The target is a putative bacterial 3-methyladenine DNA glycosylase: MIVKITGCYTFILISGLRMKKDSLNILPNGFYLRSNVVEVARDLLGKVLCTEIDGQLCKGKIIEVEAYSGSHDKACHANNGKRTPRTEVMYQQGGCAYVYLCYGIHHLFNVVTNKEGTADAVLIRALEPVKGQYIMAERLKSNNKKLTNGPGILAKSMGITTQLTGALLHESSVWIEEGEMVEDYQIIETTRVGVDYAEEDALLPWRFYVKNNPWVSKK

The starting design is a 63-residue minibinder: DDEFFGFPPHPPQELFEDMKDEYENFKEYIEENGSGASPETRKEYEEYKKRYNEVEEEMKKQQ

Backbone model:
Amino acid sequence: MIVKITGCYTFILISGLRMKKDSLNILPNGFYLRSNVVEVARDLLGKVLCTEIDGQLCKGKIIEVEAYSGSHDKACHANNGKRTPRTEVMYQQGGCAYVYLCYGIHHLFNVVTNKEGTADAVLIRALEPVKGQYIMAERLKSNNKKLTNGPGILAKSMGITTQLTGALLHESSVWIEEGEMVEDYQIIETTRVGVDYAEEDALLPWRFYVKNNPWVSKK
Amino acid sequence: DDEFFGFPPHPPQELFEDMKDEYENFKEYIEENGSGASPETRKEYEEYKKRYNEVEEEMKKQQ
Repeated sequence: MIVKITGCYTFILISGLRMKKDSLNILPNGFYLRSNVVEVARDLLGKVLCTEIDGQLCKGKIIEVEAYSGSHDKACHANNGKRTPRTEVMYQQGGCAYVYLCYGIHHLFNVVTNKEGTADAVLIRALEPVKGQYIMAERLKSNNKKLTNGPGILAKSMGITTQLTGALLHESSVWIEEGEMVEDYQIIETTRVGVDYAEEDALLPWRFYVKNNPWVSKK
Repeated sequence: DDEFFGFPPHPPQELFEDMKDEYENFKEYIEENGSGASPETRKEYEEYKKRYNEVEEEMKKQQ
């Protein structure tokens, strides 16, 4: 059952497990289906990434992202149409998670975009914590207070593992909510981190972050 | 092979520096908590340490 409450439309999904979710505005799936991955990446700034893992709710405002295009981007896992069991999820209809374990150490959380058959994705690189900071710190096993200021650390704080690959971002234990508007003048565009192997594509200005936000991983 | 991002065979320097910082933080956590760290946490640390050492060796091969 979906119930509208207040002047801002709030959809409360009433089911056994979903009755406990308090979401003001879960992003509609059409948000992810757009063909311009750079626009989707920029529009994710200010949105709120949410997880409910092991009964623990955590939320973080997205403040740094990177765009990847599968068809002609040498930095992308699906470059030149490469399709493997690991990258198969990138070719699904947008609105799902793609998580991979980088070098056996870091999980990296990606949002699959575009229509089925097109392997575009957005990497979430940093969050500003909103809820669940105690849980985040427990997961990190660290005295460091840098809960979500990097792509690996944020995945660990949020409880994100490869088990979430393919999870739908509107009806699973990982989802994204509307958040505060981030205006164009607040957005810094620059090159992506650690993609020198992509040659000339390493120069693409496809990393976006919120200006003057202390949670940004690299400035 | 899925544990390592296969292109290139080692992480970029920036990612490796993040891994090193996290490894050192986890090591410090284990040392400061001594017997207070659970057996599960100690096992997780040893697995992390093993993987970090493997990555560090790959980085050295590129120097």

The site centres on target residues Y100 to H106, two strand segments joined by a loop carrying Y103. The binder's N-terminal loop lies against target H77, Y103, G194 and Y197, while its two helices cover target I105 and H106 and reach a polar patch formed by K141, N143 and K156. All structures and binding effects described here are computed from modelled interfaces, not measured. Each step modifies the best design so far, termed the parent sequence, and every substitution is in the binder.

## Step 1: Three aromatic positions

In terms of binding the target, F26Y+Y29Q+Y52K is predicted to make the binder far inferior to the parent sequence. Binder F26 and Y29 originally rest against target K141, while Y52 grazes target I105. The variant cannot be placed reliably, so disrupted packing around the target lysine is only a possible cause.

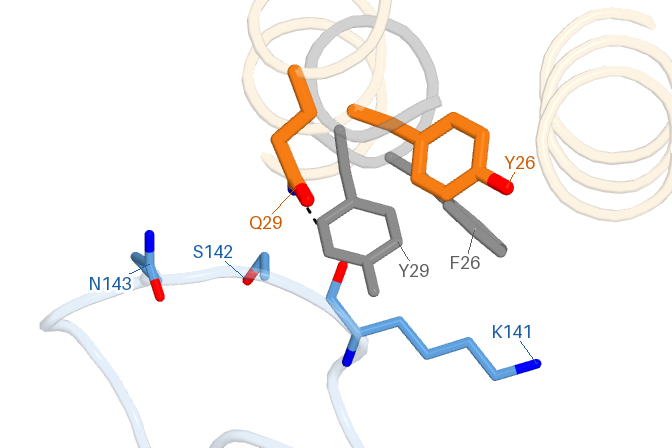
Y29Q and F26Y beside target K141, S142 and N143, with old side chains gray, new ones orange and target residues blue. Only one of the repeated predictions is pictured each time, with dashes for its possible hydrogen bonds; the discussion ignores those that don't recur across predictions.

## Step 2: Positions 5 and 33

With F5Q+N33R, the binder is predicted to bind more strongly than the parent sequence. In the loop, F5 lies against target H77 and Y197, whereas Q5 meets target Y100 and hydrogen-bonds to N110 and, through its backbone, Y197. Binder R33 only brushes target N143, suggesting that the new hydrogen bonds matter more. Both substitutions are carried forward.

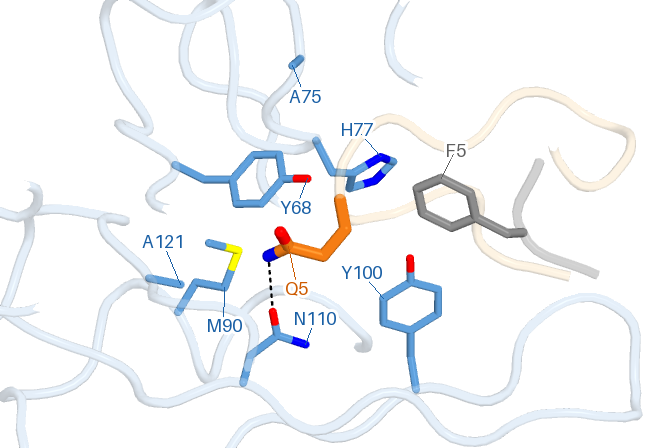
F5Q near target H77, Y100 and N110, with the old binder overlaid on the new pose.

## Step 3: Two isoleucines

If the binder takes on Q5I+R51I, its engagement with the target is expected to be impaired. I5 moves to target R86 and forfeits the glutamine's hydrogen bonds. On helix 2, I51 keeps the arginine's contact with target I105 but loses its hydrogen bond to the G104 backbone. Nonpolar packing apparently fails to replace these bonds.

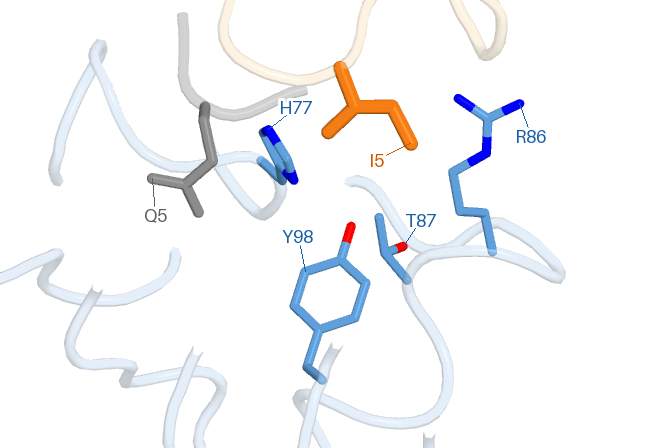
Q5I near target H77, R86 and T87, with the old binder overlaid on the new pose.

## Step 4: The loop and helix 2

Q5M+P12Q+Y52W+V55F is a predicted setback. M5 loses the glutamine's hydrogen bonds, and Q12 gives up the proline's packing against target G194. Despite their size, neither W52 nor F55 holds a steady contact, whereas V55 rests on target I105.

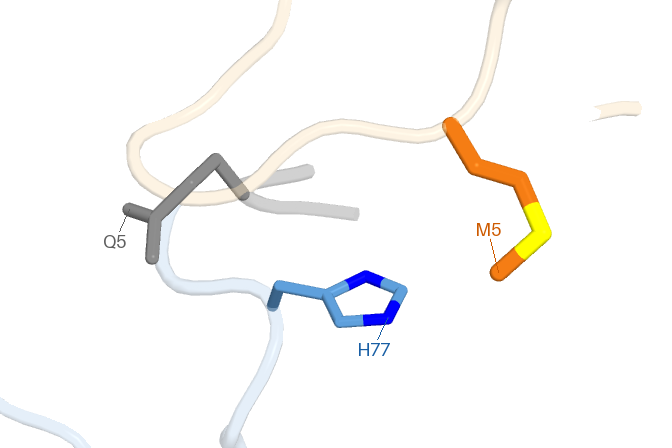
Q5M near target H77, with the old binder overlaid on the new pose.

## Step 5: Both helices

In this binder, M19F+N25G+Y52F+Q62S boosts predicted binding. On helix 1, F19 retains the methionine's contacts with target I105 and H106 and adds Y103, plausibly because a ring suits this aromatic surface. The other three positions make little or no contact, while binder E22 gains a salt bridge to target K156. All four substitutions are kept.

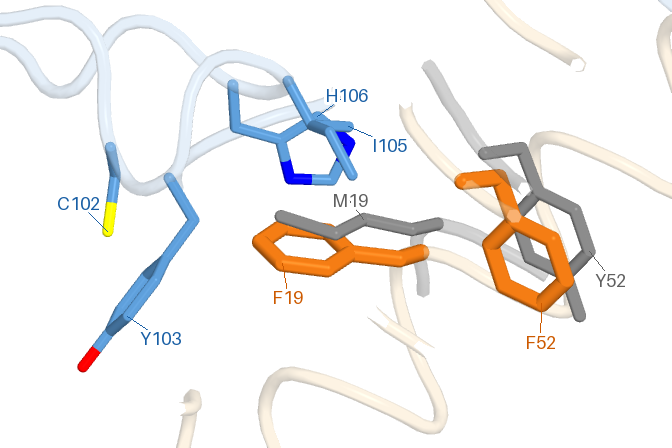
M19F and Y52F with target C102, Y103, I105 and H106.

## Step 6: Three acids and a valine

D2S+E14L+E44I+V55N makes the binder far inferior to the parent sequence in computed binding. It removes the carboxylates that pair E14 with target K218 and E44 with target K141, along with the valine beside target I105. No dependable complex emerges, so the role of the lost salt bridges remains an inference.

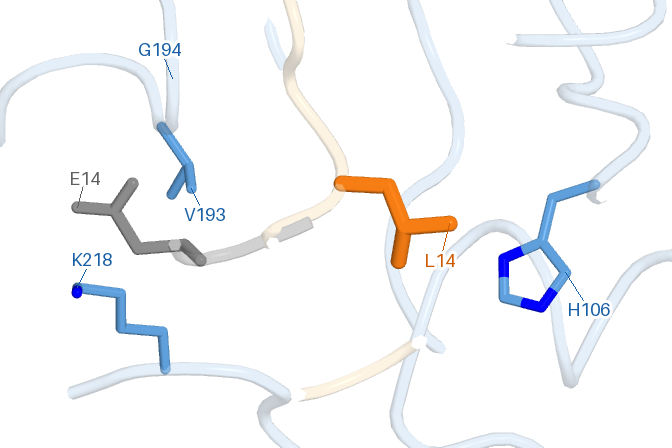
E14L overlaid on the earlier pose, near target V193, G194 and K218.

## Step 7: Positions 2, 8 and 26

The D2E+P8M+F26M variant is expected to bind more strongly than the parent sequence. E2, one methylene longer than aspartate, turns a glancing contact with target R86 into a salt bridge, and binder E44 gains another with target K156. These gains may outweigh the looser contacts of M8 with target Y103 and M26 with target K141. This variant becomes the parent sequence.

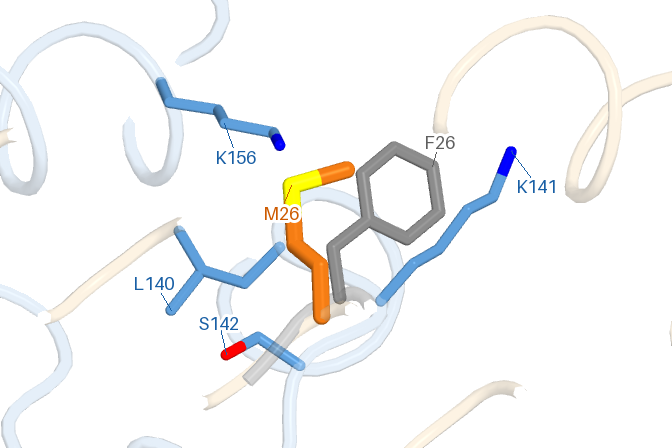
F26M among target L140, K141, S142 and K156.

## Step 8: Positions 11, 29, 33 and 44

If the binder takes on P11S+Y29F+R33Q+E44A, its predicted engagement is severely impaired. In the parent sequence, P11 lies on target Y103, Y29 spans target K141 to N143, and E44 pairs with target K141 and K156. Losing that acid is a plausible cause, but the variant yields no trustworthy pose to confirm it.

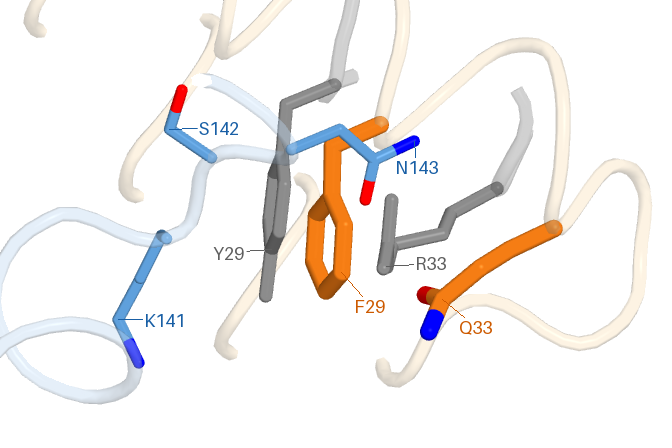
Y29F and R33Q beside target K141, S142 and N143.

## Step 9: The loop and helix 1

E2H+M8I+M26I+R33T is predicted to be a large setback. Of the replaced residues, only E2 has a firm contact, its salt bridge to target R86, which histidine is unlikely to reproduce. The β-branched replacements may also strain helix 1, although the modelled complex is too uncertain to tell.

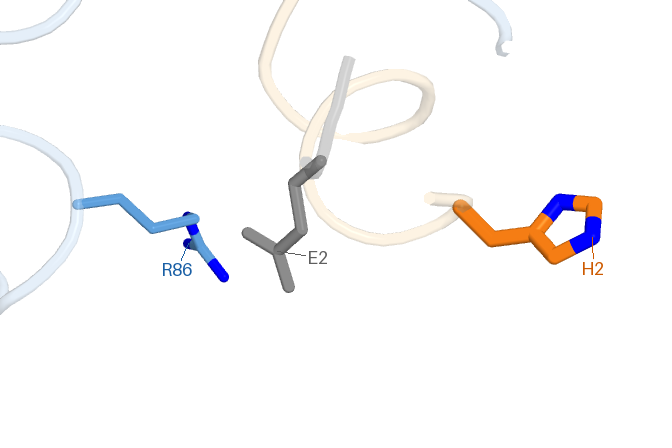
E2H overlaid on the earlier pose, beside target R86.

## Step 10: Smaller aliphatic side chains

F4L+Q5V+V55A sharply reduces modelled binding. F4 sits against target H77 and Y100, whereas L4 finds no stable partner. Binder Q5 by now only skims target Y103, and V5 likewise only skims R86. Position 55 shifts from target I105 to Y103. Loss of the ring at position 4 may therefore unseat the loop.

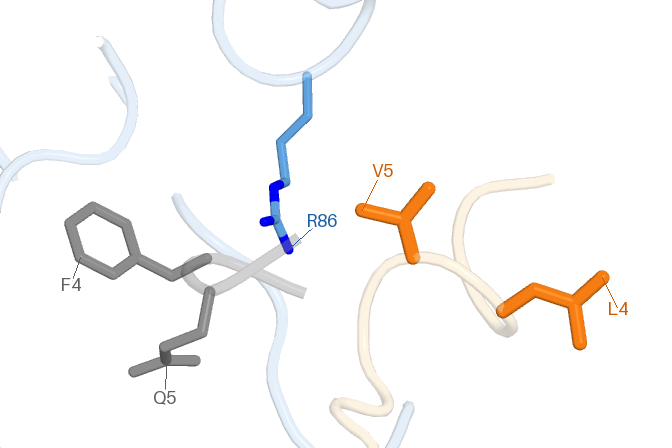
F4L and Q5V near target R86, with the old binder overlaid on the new pose.

## Step 11: Redistributed charge

In terms of predicted binding, E3R+P11E+E32M leaves the binder far inferior to the parent sequence. E3 and P11 originally contact target Y103, and E32 hydrogen-bonds to target N143, a bond methionine is ill suited to make. With no reliable placement for the variant, the individual effects remain unresolved.

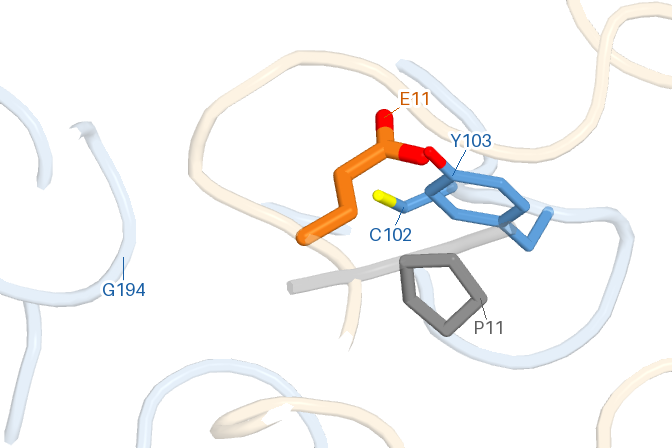
P11E overlaid on the earlier pose, near target C102, Y103 and G194.

## Step 12: Positions 5, 22 and 48

With Q5Y+E22S+Y48L, the binder is computed to bind more strongly than the parent sequence. Y5 lies against target Y103 and Y197, where glutamine makes only a marginal contact. S22 keeps the hydrogen bond to target H106 but loses the K156 salt bridge, and L48 surrenders the tyrosine's bond to target H106 and most of its I105 contact. The new aromatic packing presumably compensates, and all three substitutions are retained.

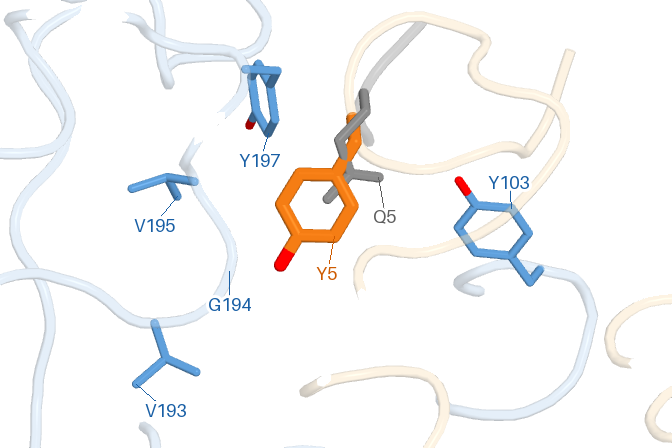
Q5Y with target Y103, V193, G194, V195 and Y197.

## Step 13: Positions 6, 7 and 15

If the binder acquires G6K+F7G+L15H, its engagement is expected to be greatly impaired. L15 covers target C102 and Y103, while the more polar H15 hydrogen-bonds to target Y100 and touches C102 and L108. Positions 6 and 7 make little contact either way. The binder shifts, and its new hydrogen bonds apparently do not offset the loop's lost contacts with target H77 and Y103.

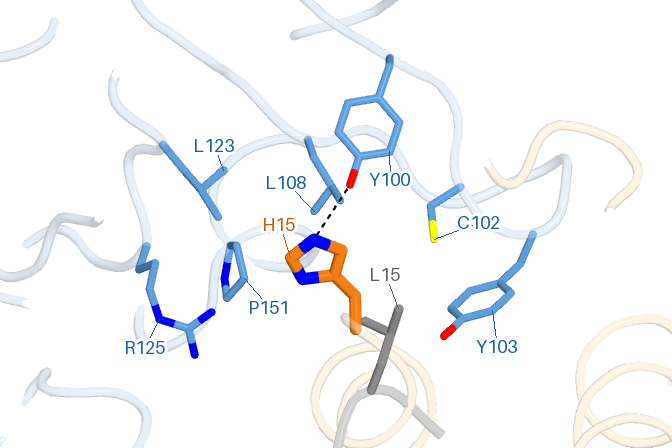
L15H among target Y100, C102, Y103 and L108.

## Step 14: Positions 4, 9, 22 and 33

F4V+P9Y+S22H+R33H is a major predicted setback. V4 loses the ring's contacts with target H77, Y100 and C102, and neither Y9 nor H33 engages steadily. H22 keeps the bond to target H106 and adds packing against I153 and K156, but the binder moves and H10 loses its backbone bond to target Y103. Again, a smaller residue 4 may loosen the loop.

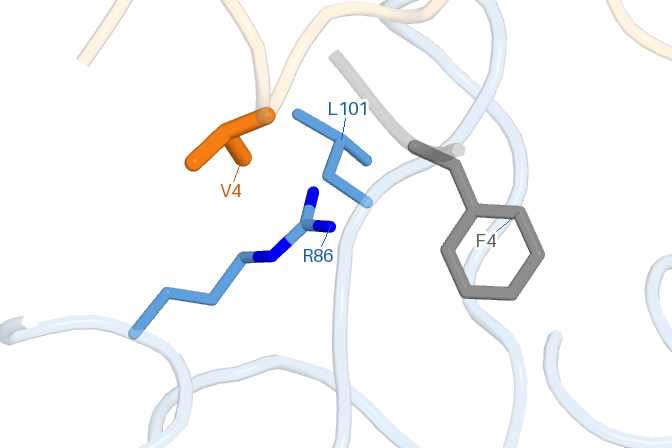
F4V near target R86 and L101, with the old binder overlaid on the new pose.

## Step 15: Positions 6, 21 and 58

G6K+D21E+E58M does not appreciably alter predicted binding. None of the original residues has a steady contact. E21 now hydrogen-bonds to target N144 and M58 reaches target Y103, but binder E3 and R51 lose interactions with that tyrosine. Gains and losses may cancel, and the parent sequence stands.

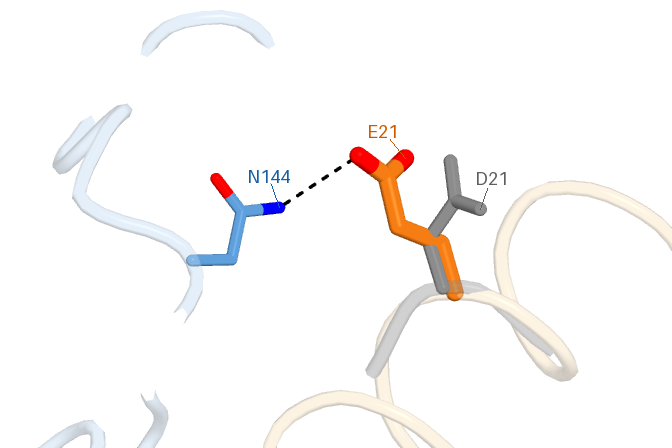
D21E beside target N144.

## Step 16: Positions 10, 13 and 37

H10P+Q13K+A37V leaves the binder about on par with the parent sequence in modelled binding. Residue 10 bonds to target Y103 through its backbone, an interaction proline preserves, and positions 13 and 37 remain without steady contacts. The substitutions are not adopted.

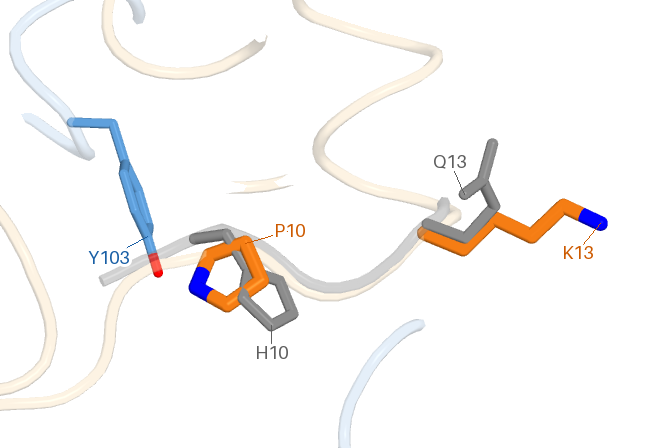
H10P and Q13K with target Y103.

## The resulting interface

The best design arises in step 12 and is predicted to bind far better than the start. It carries D2E+F5Y+P8M+M19F+E22S+N25G+F26M+N33R+Y48L+Y52F+Q62S.

Its sequence is: DEEFYGFMPHPPQELFEDFKDSYEGMKEYIEERGSGASPETRKEYEELKKRFNEVEEEMKKSQ

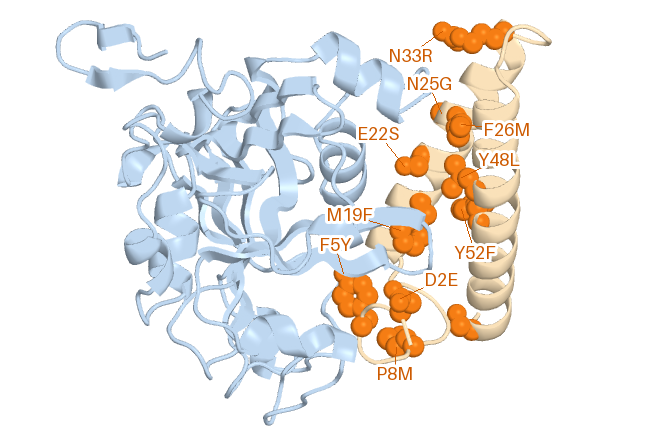
The final complex, with the target pale blue, the binder pale orange and side chains that differ from the start as orange spheres.

Because substitutions always occur together, preferences at single positions are inferred. The predictions favor enclosing target Y100 to H106 with aromatic binder residues at 4, 5 and 19, supported by nonpolar P11 and L15, backbone hydrogen bonds from positions 8 and 10, and an arginine at 51 that reaches the target backbone. Around this core, they favor glutamates at 2 and 44, facing target R86 and the K141/K156 pair, a hydrogen-bonding side chain at 22 for target H106, and binder Y29 and E32 along target K141 to N143. They disfavor variants with aliphatic residues at 4 or 5, polar replacements at 11 or 15, or no acid at 44, as well as new contacts gained by displacing the N-terminal loop.